A glutamate on a helix of the bacterial RNA-binding protein YhbY lay between an alanine and a lysine at the site of this nanobody's modelled interface, with another helix and several loops nearby. All structures and outcomes here were computed, and no affinity was measured.

Target sequence: MLTSKQRSNLKALAANLQPVAQVGKGGVNENMVKSLSDALEARELIKISVLTNAENEAKETGAALAEALKADCVAVIGRKVILYRRSSRKDFEHVEF

Starting nanobody: QVQLVESGGALVQPGGSLRLSCAASGFTSSILVMRWYRQAPGKEREWVAGMYPYNGDTSYEDSVKGRFTISRDDARNTVYLQMNSLKPEDTAVYYCNVLGSRNYWGQGTQVTVSS

This is the structural model for those sequences.
């Protein structure tokens, strides 16, 4: 579980990230979860955009994604969701925060 | 409308086995996580087991590892909890929980482990 300090540091690291995916009218599906899992394994810290036509609000979408991915929802800022998950890849240069 | 219907709860003796079923219907979006929870009298509801369809992973609460197995029937949107080597402390109402567009809960099924 992330501390308040860790969340603040991760938010700062994520500030200039481009979203890796968009959640729209169809909501979150299994294929999207699989794709985001691959992104987390590659990057550990990702940003997702929740479009105005999405079924659920960004906060609810972020919570659902965190549960499905076993990831931390670092922050929800406007329509952006920031997720963190430590990569399981060997010899990976992990994000320091 | 979304429905989760648990079944299979019963009275069994210590050391016995039960299989719980949770039939899921009415979903219009993907099922993202399938879980079992339980609530013993006077206690808070606790997580027991989870299954993650996107990669097939399962996970278990420490006290049930090696005794309980979560599984699904891919064809029928049914999740199971196989419970072996049952103990009196496993006595509880068992709830199915599914994350789809939101979290959905079943009505619960009573498991009683007593001599």

That glutamate, target E67, formed a salt bridge with binder R35, and target K70 paired with binder D57. The starting design served as the first baseline, and residues are numbered sequentially along each chain.

## Variant 1: positions 53 and 103

Changing P to G at position 53 (CDR2) and N to Y at position 103 (CDR3) made the nanobody bind better in the prediction. N103 had only grazed target E67, whereas tyrosine packed against it and formed a hydrogen bond. Position 53 stayed marginal, but binder S30 and L32 gained contacts, so tyrosine could not take sole credit. Both edits entered the baseline.

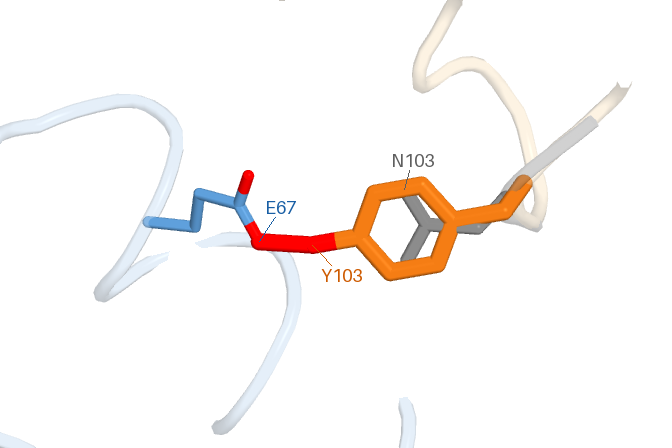
N to Y at position 103 beside target E67, with the old side chain gray, the new one orange and the target blue. These views use one predicted model apiece and draw its polar contacts as dashes; the text follows the consensus of the predictions, so the two can differ.

## Variant 2: positions 32 and 52

The predicted effect of L to Y at position 32 (CDR1) and Y to F at position 52 (CDR2) was a large reduction in binding. No reliable pose emerged. L32 had nestled against target V28, N29, V33 and A68, where tyrosine may have been too bulky, and Y52 against target A68 and K70. The baseline was retained.

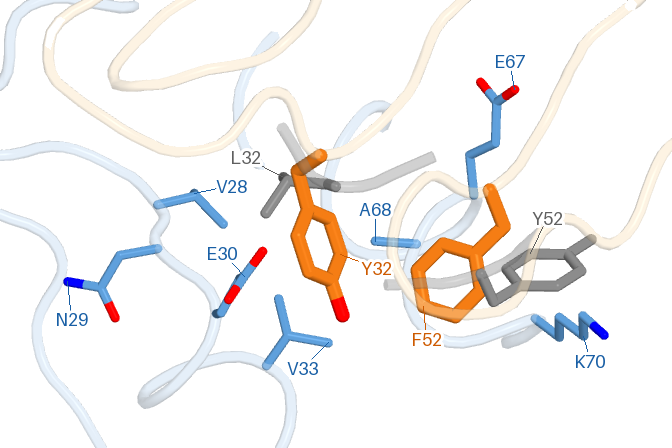
L to Y at position 32 and Y to F at position 52, with target V28, V33, A68 and K70.

## Variant 3: positions 55 and 99

Binding under N to D at position 55 (CDR2) and L to F at position 99 (CDR3) was predicted to be impaired. Aspartate gained a salt bridge to target K70, and phenylalanine, like leucine, rested on target A64 and E67. However, binder S101 lost its backbone hydrogen bond to target N56, perhaps because the ring shifted CDR3. Neither edit was kept.

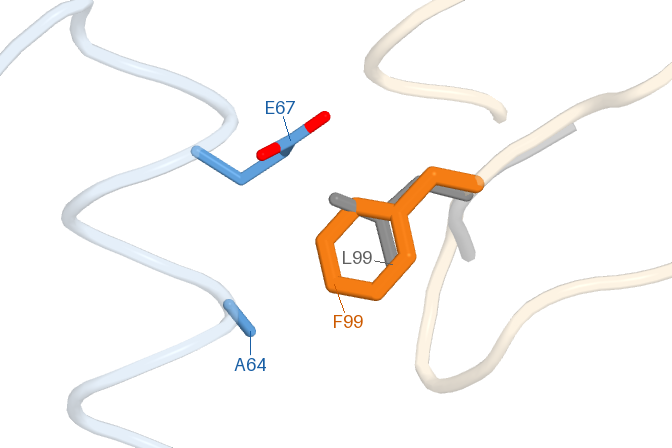
L to F at position 99, with target A64 and E67.

## Variant 4: positions 101 and 103

With S to T at position 101 and Y to F at position 103, CDR3 edits both, the nanobody was predicted to grip less tightly. Threonine lost the backbone hydrogen bond to target N56. Phenylalanine still lay against target E67 but had no hydroxyl to bond with it. The baseline stood.

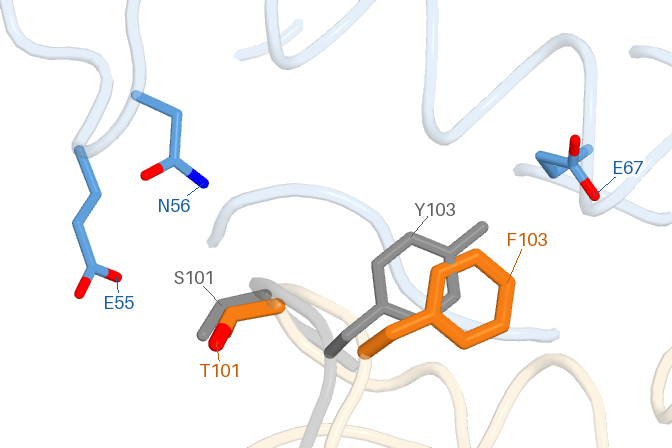
S to T at position 101 and Y to F at position 103, with target E55, N56 and E67.

## Variant 5: positions 53 and 101

Changing G to V at position 53 and S to G at position 101 made predicted binding far better. Valine packed against target E30, which glycine had scarcely reached, and G101 preserved the backbone bond to target N56. In CDR1, binder T28 settled against target G26 and E55, and binder S29 bonded to the backbone of target V28. Despite some lost packing elsewhere, the loops appeared better seated, and this became the baseline.

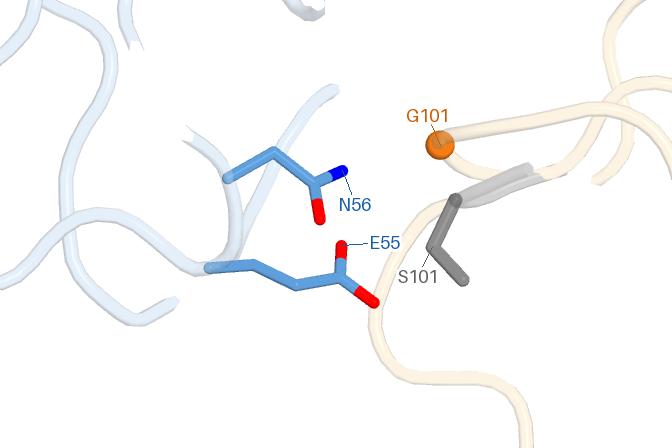
S to G at position 101, with target E55 and N56.

## Variant 6: positions 53 and 102

The computed effect of V to E at position 53 and R to T at position 102 (CDR3) was a large reduction in binding. Glutamate placed a like charge beside target E30. Threonine gave up arginine's salt bridge to target E60 and hydrogen bond to target N56. Both changes plausibly clashed with the needs of an acidic surface, and both were dropped.

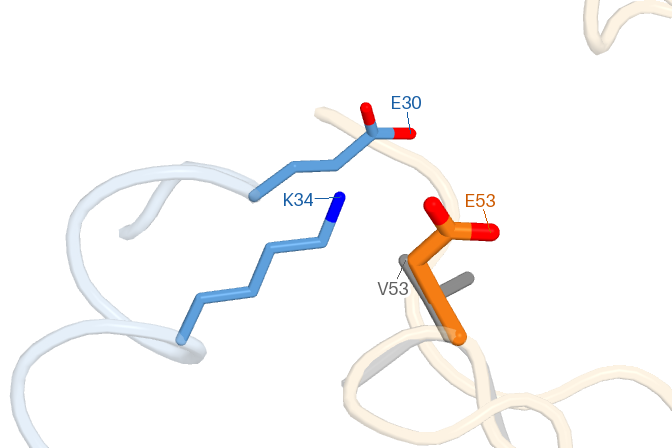
V to E at position 53, with target E30 and K34.

## Variant 7: positions 54 and 99

Binding under Y to H at position 54 (CDR2) and L to D at position 99 was predicted to be severely impaired. The complex could not be placed with confidence. Y54 had covered target V33, S37, L69 and K70, and L99 target A64, E67 and A68. Histidine probably covered less, while aspartate would have brought negative charge near E67. The baseline was unchanged.

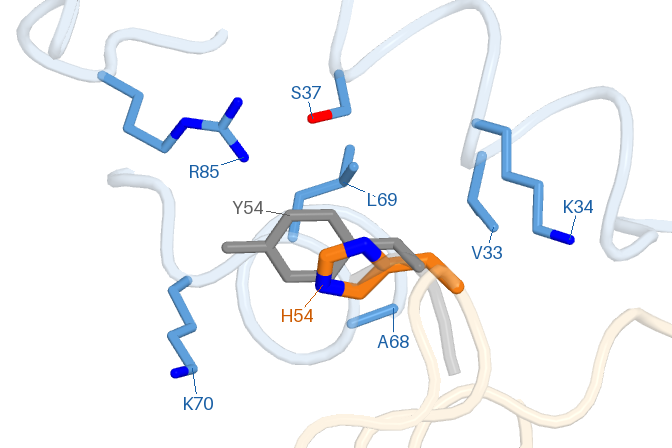
Y to H at position 54, laid onto the baseline pose, with target V33, S37, L69 and K70.

## Variant 8: positions 30 and 35

With S to W at position 30 (CDR1) and R to K at position 35, the modelled grip was far weaker. Lysine kept the salt bridge to target E67. Tryptophan spread over target V28, N29 and E30, but the backbone bonds from binder positions 29 and 30 to target V28 disappeared, suggesting that its bulk displaced the loop. The variant was discarded.

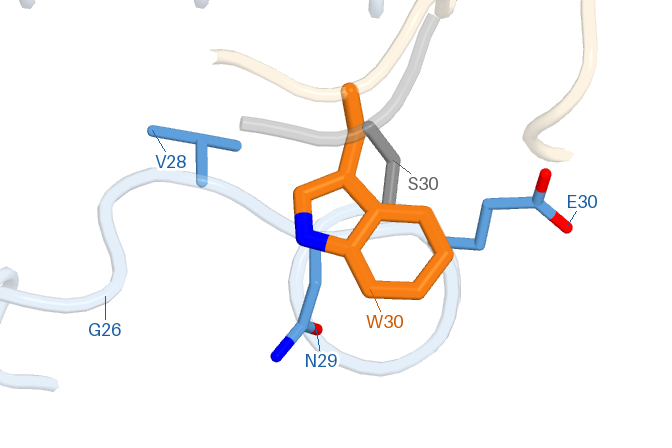
S to W at position 30, with target G26, V28, N29 and E30.

## Variant 9: positions 35 and 103

Changing R to F at position 35 and Y to H at position 103 made predicted binding far worse. Histidine reproduced tyrosine's contacts with target E67, but uncharged phenylalanine forfeited the salt bridge, the likelier cause. Binder S29 also lost its bonds to target V28 and E55. Neither edit was adopted.

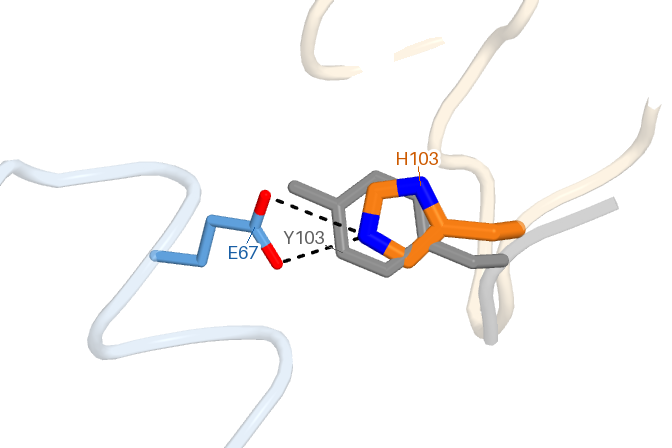
Y to H at position 103, with target E67.

## Variant 10: positions 31 and 52

The predicted effect of I to V at position 31 (CDR1) and Y to N at position 52 was a steep reduction in binding. No dependable pose was found. I31 had hardly met target E30, whereas baseline Y52 bonded to target E67 and leaned on K70, a span probably beyond asparagine. The baseline remained.

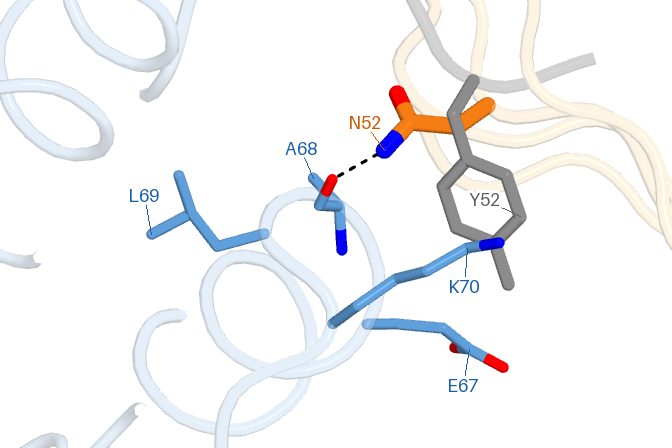
Y to N at position 52, with target E67, A68 and K70.

## Variant 11: positions 32 and 54

Binding under L to Q at position 32 and Y to M at position 54 was computed to be greatly impaired. Glutamine bonded to the backbone of target V28 but retained leucine's packing only at target A68. Methionine reached only target V33. The new polar contact apparently could not repay the lost packing, and the edits were set aside.

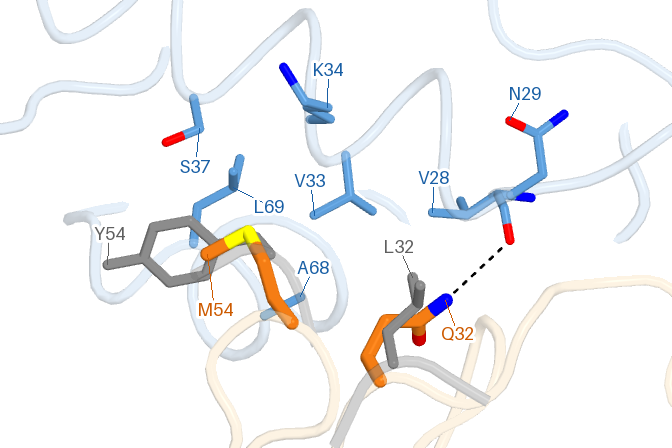
Y to M at position 54 and L to Q at position 32, with target V28, V33, A68 and L69.

## Variant 12: positions 57 and 103

With D to E at position 57 (CDR2) and Y to M at position 103, the expected grip was less tight. The longer acid maintained the salt bridge to target K70. Methionine, lacking both ring and hydroxyl, made no lasting contact with target E67, which probably accounted for the decline. The baseline was kept.

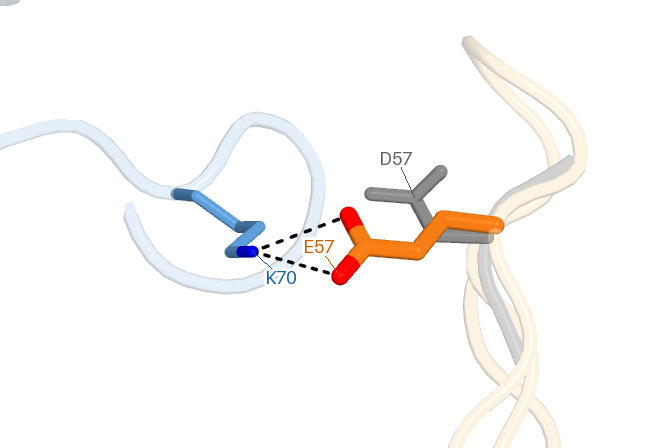
D to E at position 57, with target K70.

## Variant 13: positions 32 and 54

Changing L to T at position 32 and Y to T at position 54 made predicted binding far worse. The pose was uncertain. Short, polar threonines presumably could not cover target V33 and its surroundings as leucine and tyrosine had. Neither was carried forward.

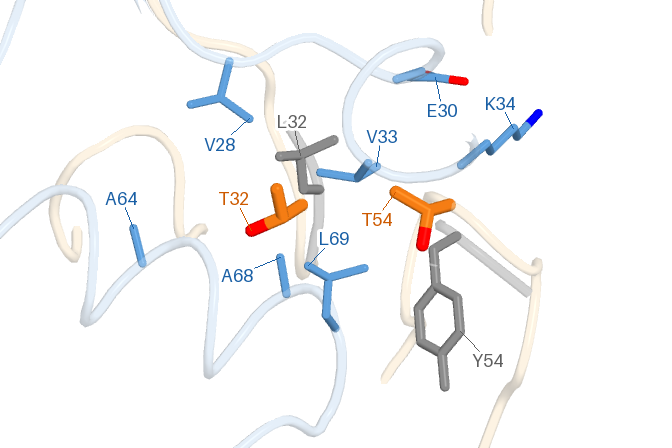
Y to T at position 54 and L to T at position 32, laid onto the baseline pose, with target V28, V33, A68 and L69.

## Variant 14: positions 52 and 103

The modelled effect of Y to F at both positions 52 and 103 was a large reduction in binding. The rings still lay against target K70 and E67 respectively, but neither could hydrogen-bond to E67. Because only hydroxyls had been removed, the result pointed to their joint importance. The baseline kept its tyrosines.

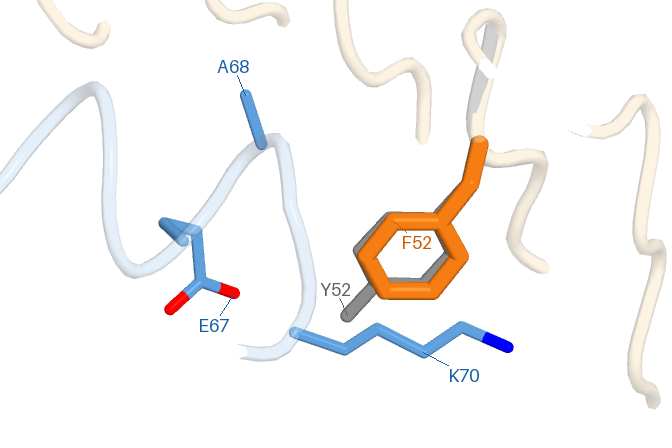
Y to F at position 52, with target E67, A68 and K70.

## Variant 15: positions 52 and 54

Binding under Y to Q at both positions 52 and 54 was predicted to be heavily impaired. No credible pose resulted. Glutamine can donate hydrogen bonds, but probably could not replace the flat rings that had flanked target K70. The variant was not retained.

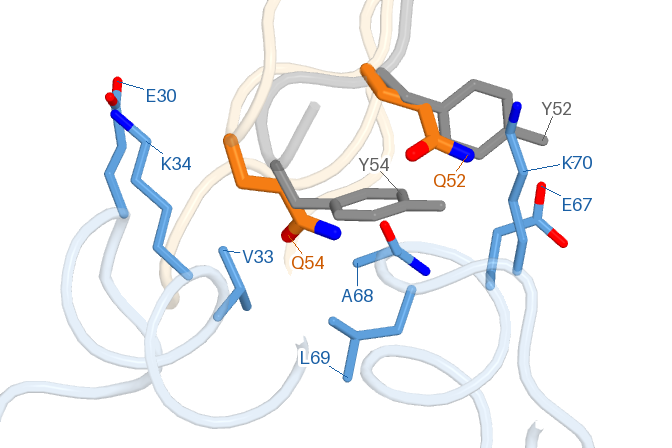
Y to Q at positions 52 and 54, laid onto the baseline pose, with target V33, E67, L69 and K70.

## Variant 16: positions 52 and 102

With Y to I at position 52 and R to I at position 102, the predicted grip was much weaker. The isoleucines still touched target K70 and E60 respectively, but the hydrogen bonds to target E67 and N56 and the salt bridge to E60 were gone. Packing alone seemed insufficient, and the baseline held.

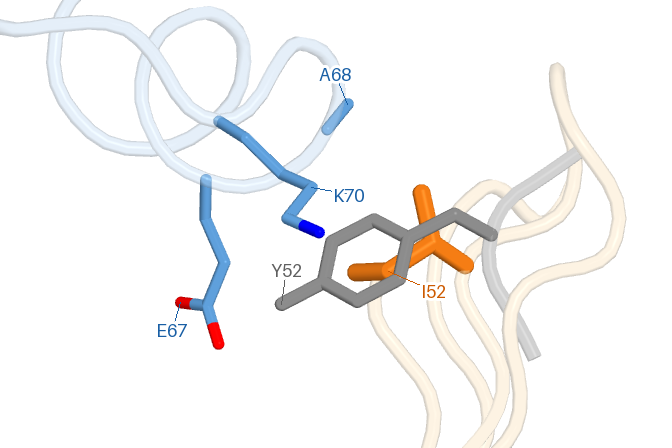
Y to I at position 52, with target E67, A68 and K70.

## Variant 17: positions 30 and 101

Changing S to V at position 30 and G to A at position 101 made computed binding far worse. Their backbone bonds to target V28 and N56, respectively, were lost, along with the packing of binder T28. Serine had maintained the bond at position 101, so size alone did not explain alanine's behaviour. Both edits were dropped.

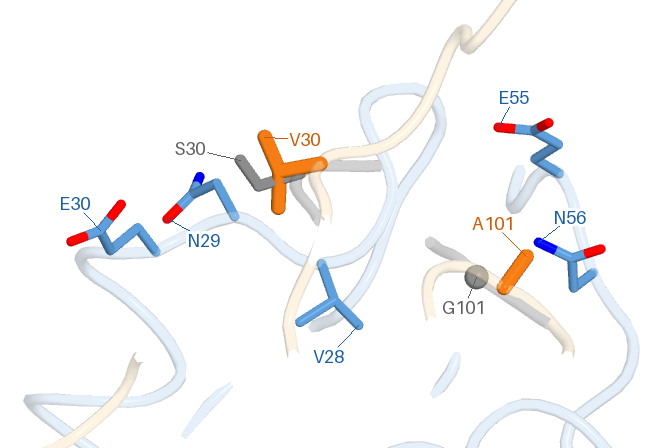
S to V at position 30 and G to A at position 101, with target V28, N29 and N56.

## Variant 18: positions 32 and 57

The predicted effect of L to I at position 32 and D to T at position 57 was a large reduction in binding. The model settled on no clear pose. Isoleucine's earlier branching may have fitted poorly between target V28, V33 and A68, and neutral threonine could not form a salt bridge with target K70. The baseline was retained.

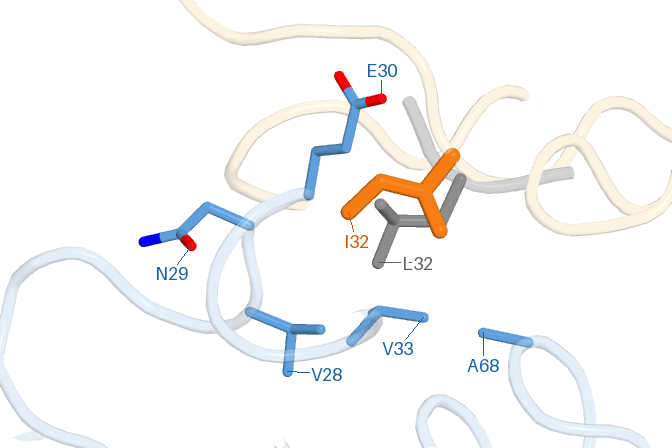
L to I at position 32, with target V28, V33 and A68.

## What the predictions favor

The best design was variant 5, with a confidently modelled interface and far better predicted binding than the start. Its net edits were P to V at position 53, S to G at position 101 and N to Y at position 103.

Final nanobody: QVQLVESGGALVQPGGSLRLSCAASGFTSSILVMRWYRQAPGKEREWVAGMYVYNGDTSYEDSVKGRFTISRDDARNTVYLQMNSLKPEDTAVYYCNVLGGRYYWGQGTQVTVSS

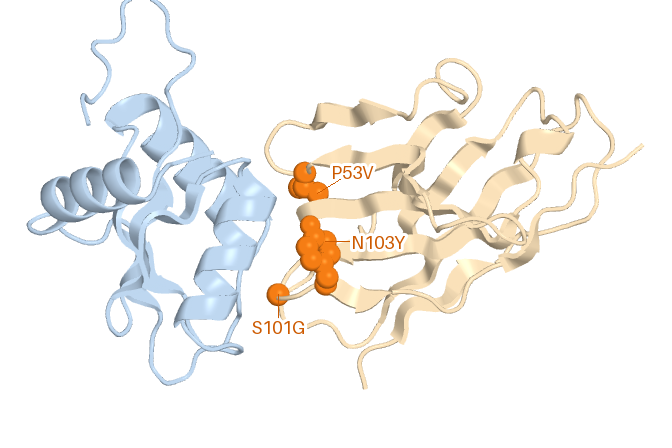
The final complex, with the target pale blue, the binder pale orange and side chains differing from the start as orange spheres.

Because edits came in pairs, individual preferences remained inferences. The predictions favored surrounding target E67 with a positive charge at binder position 35 and tyrosine hydroxyls at 52 and 103. They also favored complementary charges elsewhere: binder R102 at target E60, framework R72 and R76 at target E30, and an acid at binder position 57 facing target K70.

Packing rested on leucines at binder positions 32 and 99, valine at 53 and tyrosine at 54, against target V28, E30, V33, A64, A68 and L69. Serines at binder positions 29 and 30 and glycine at 101 supported backbone bonding to target V28 and N56. The models argued against acids facing the target's glutamates, bulky or branched residues at position 30, polar replacements for the packing residues, and removal of the hydroxyls and charge around target E67.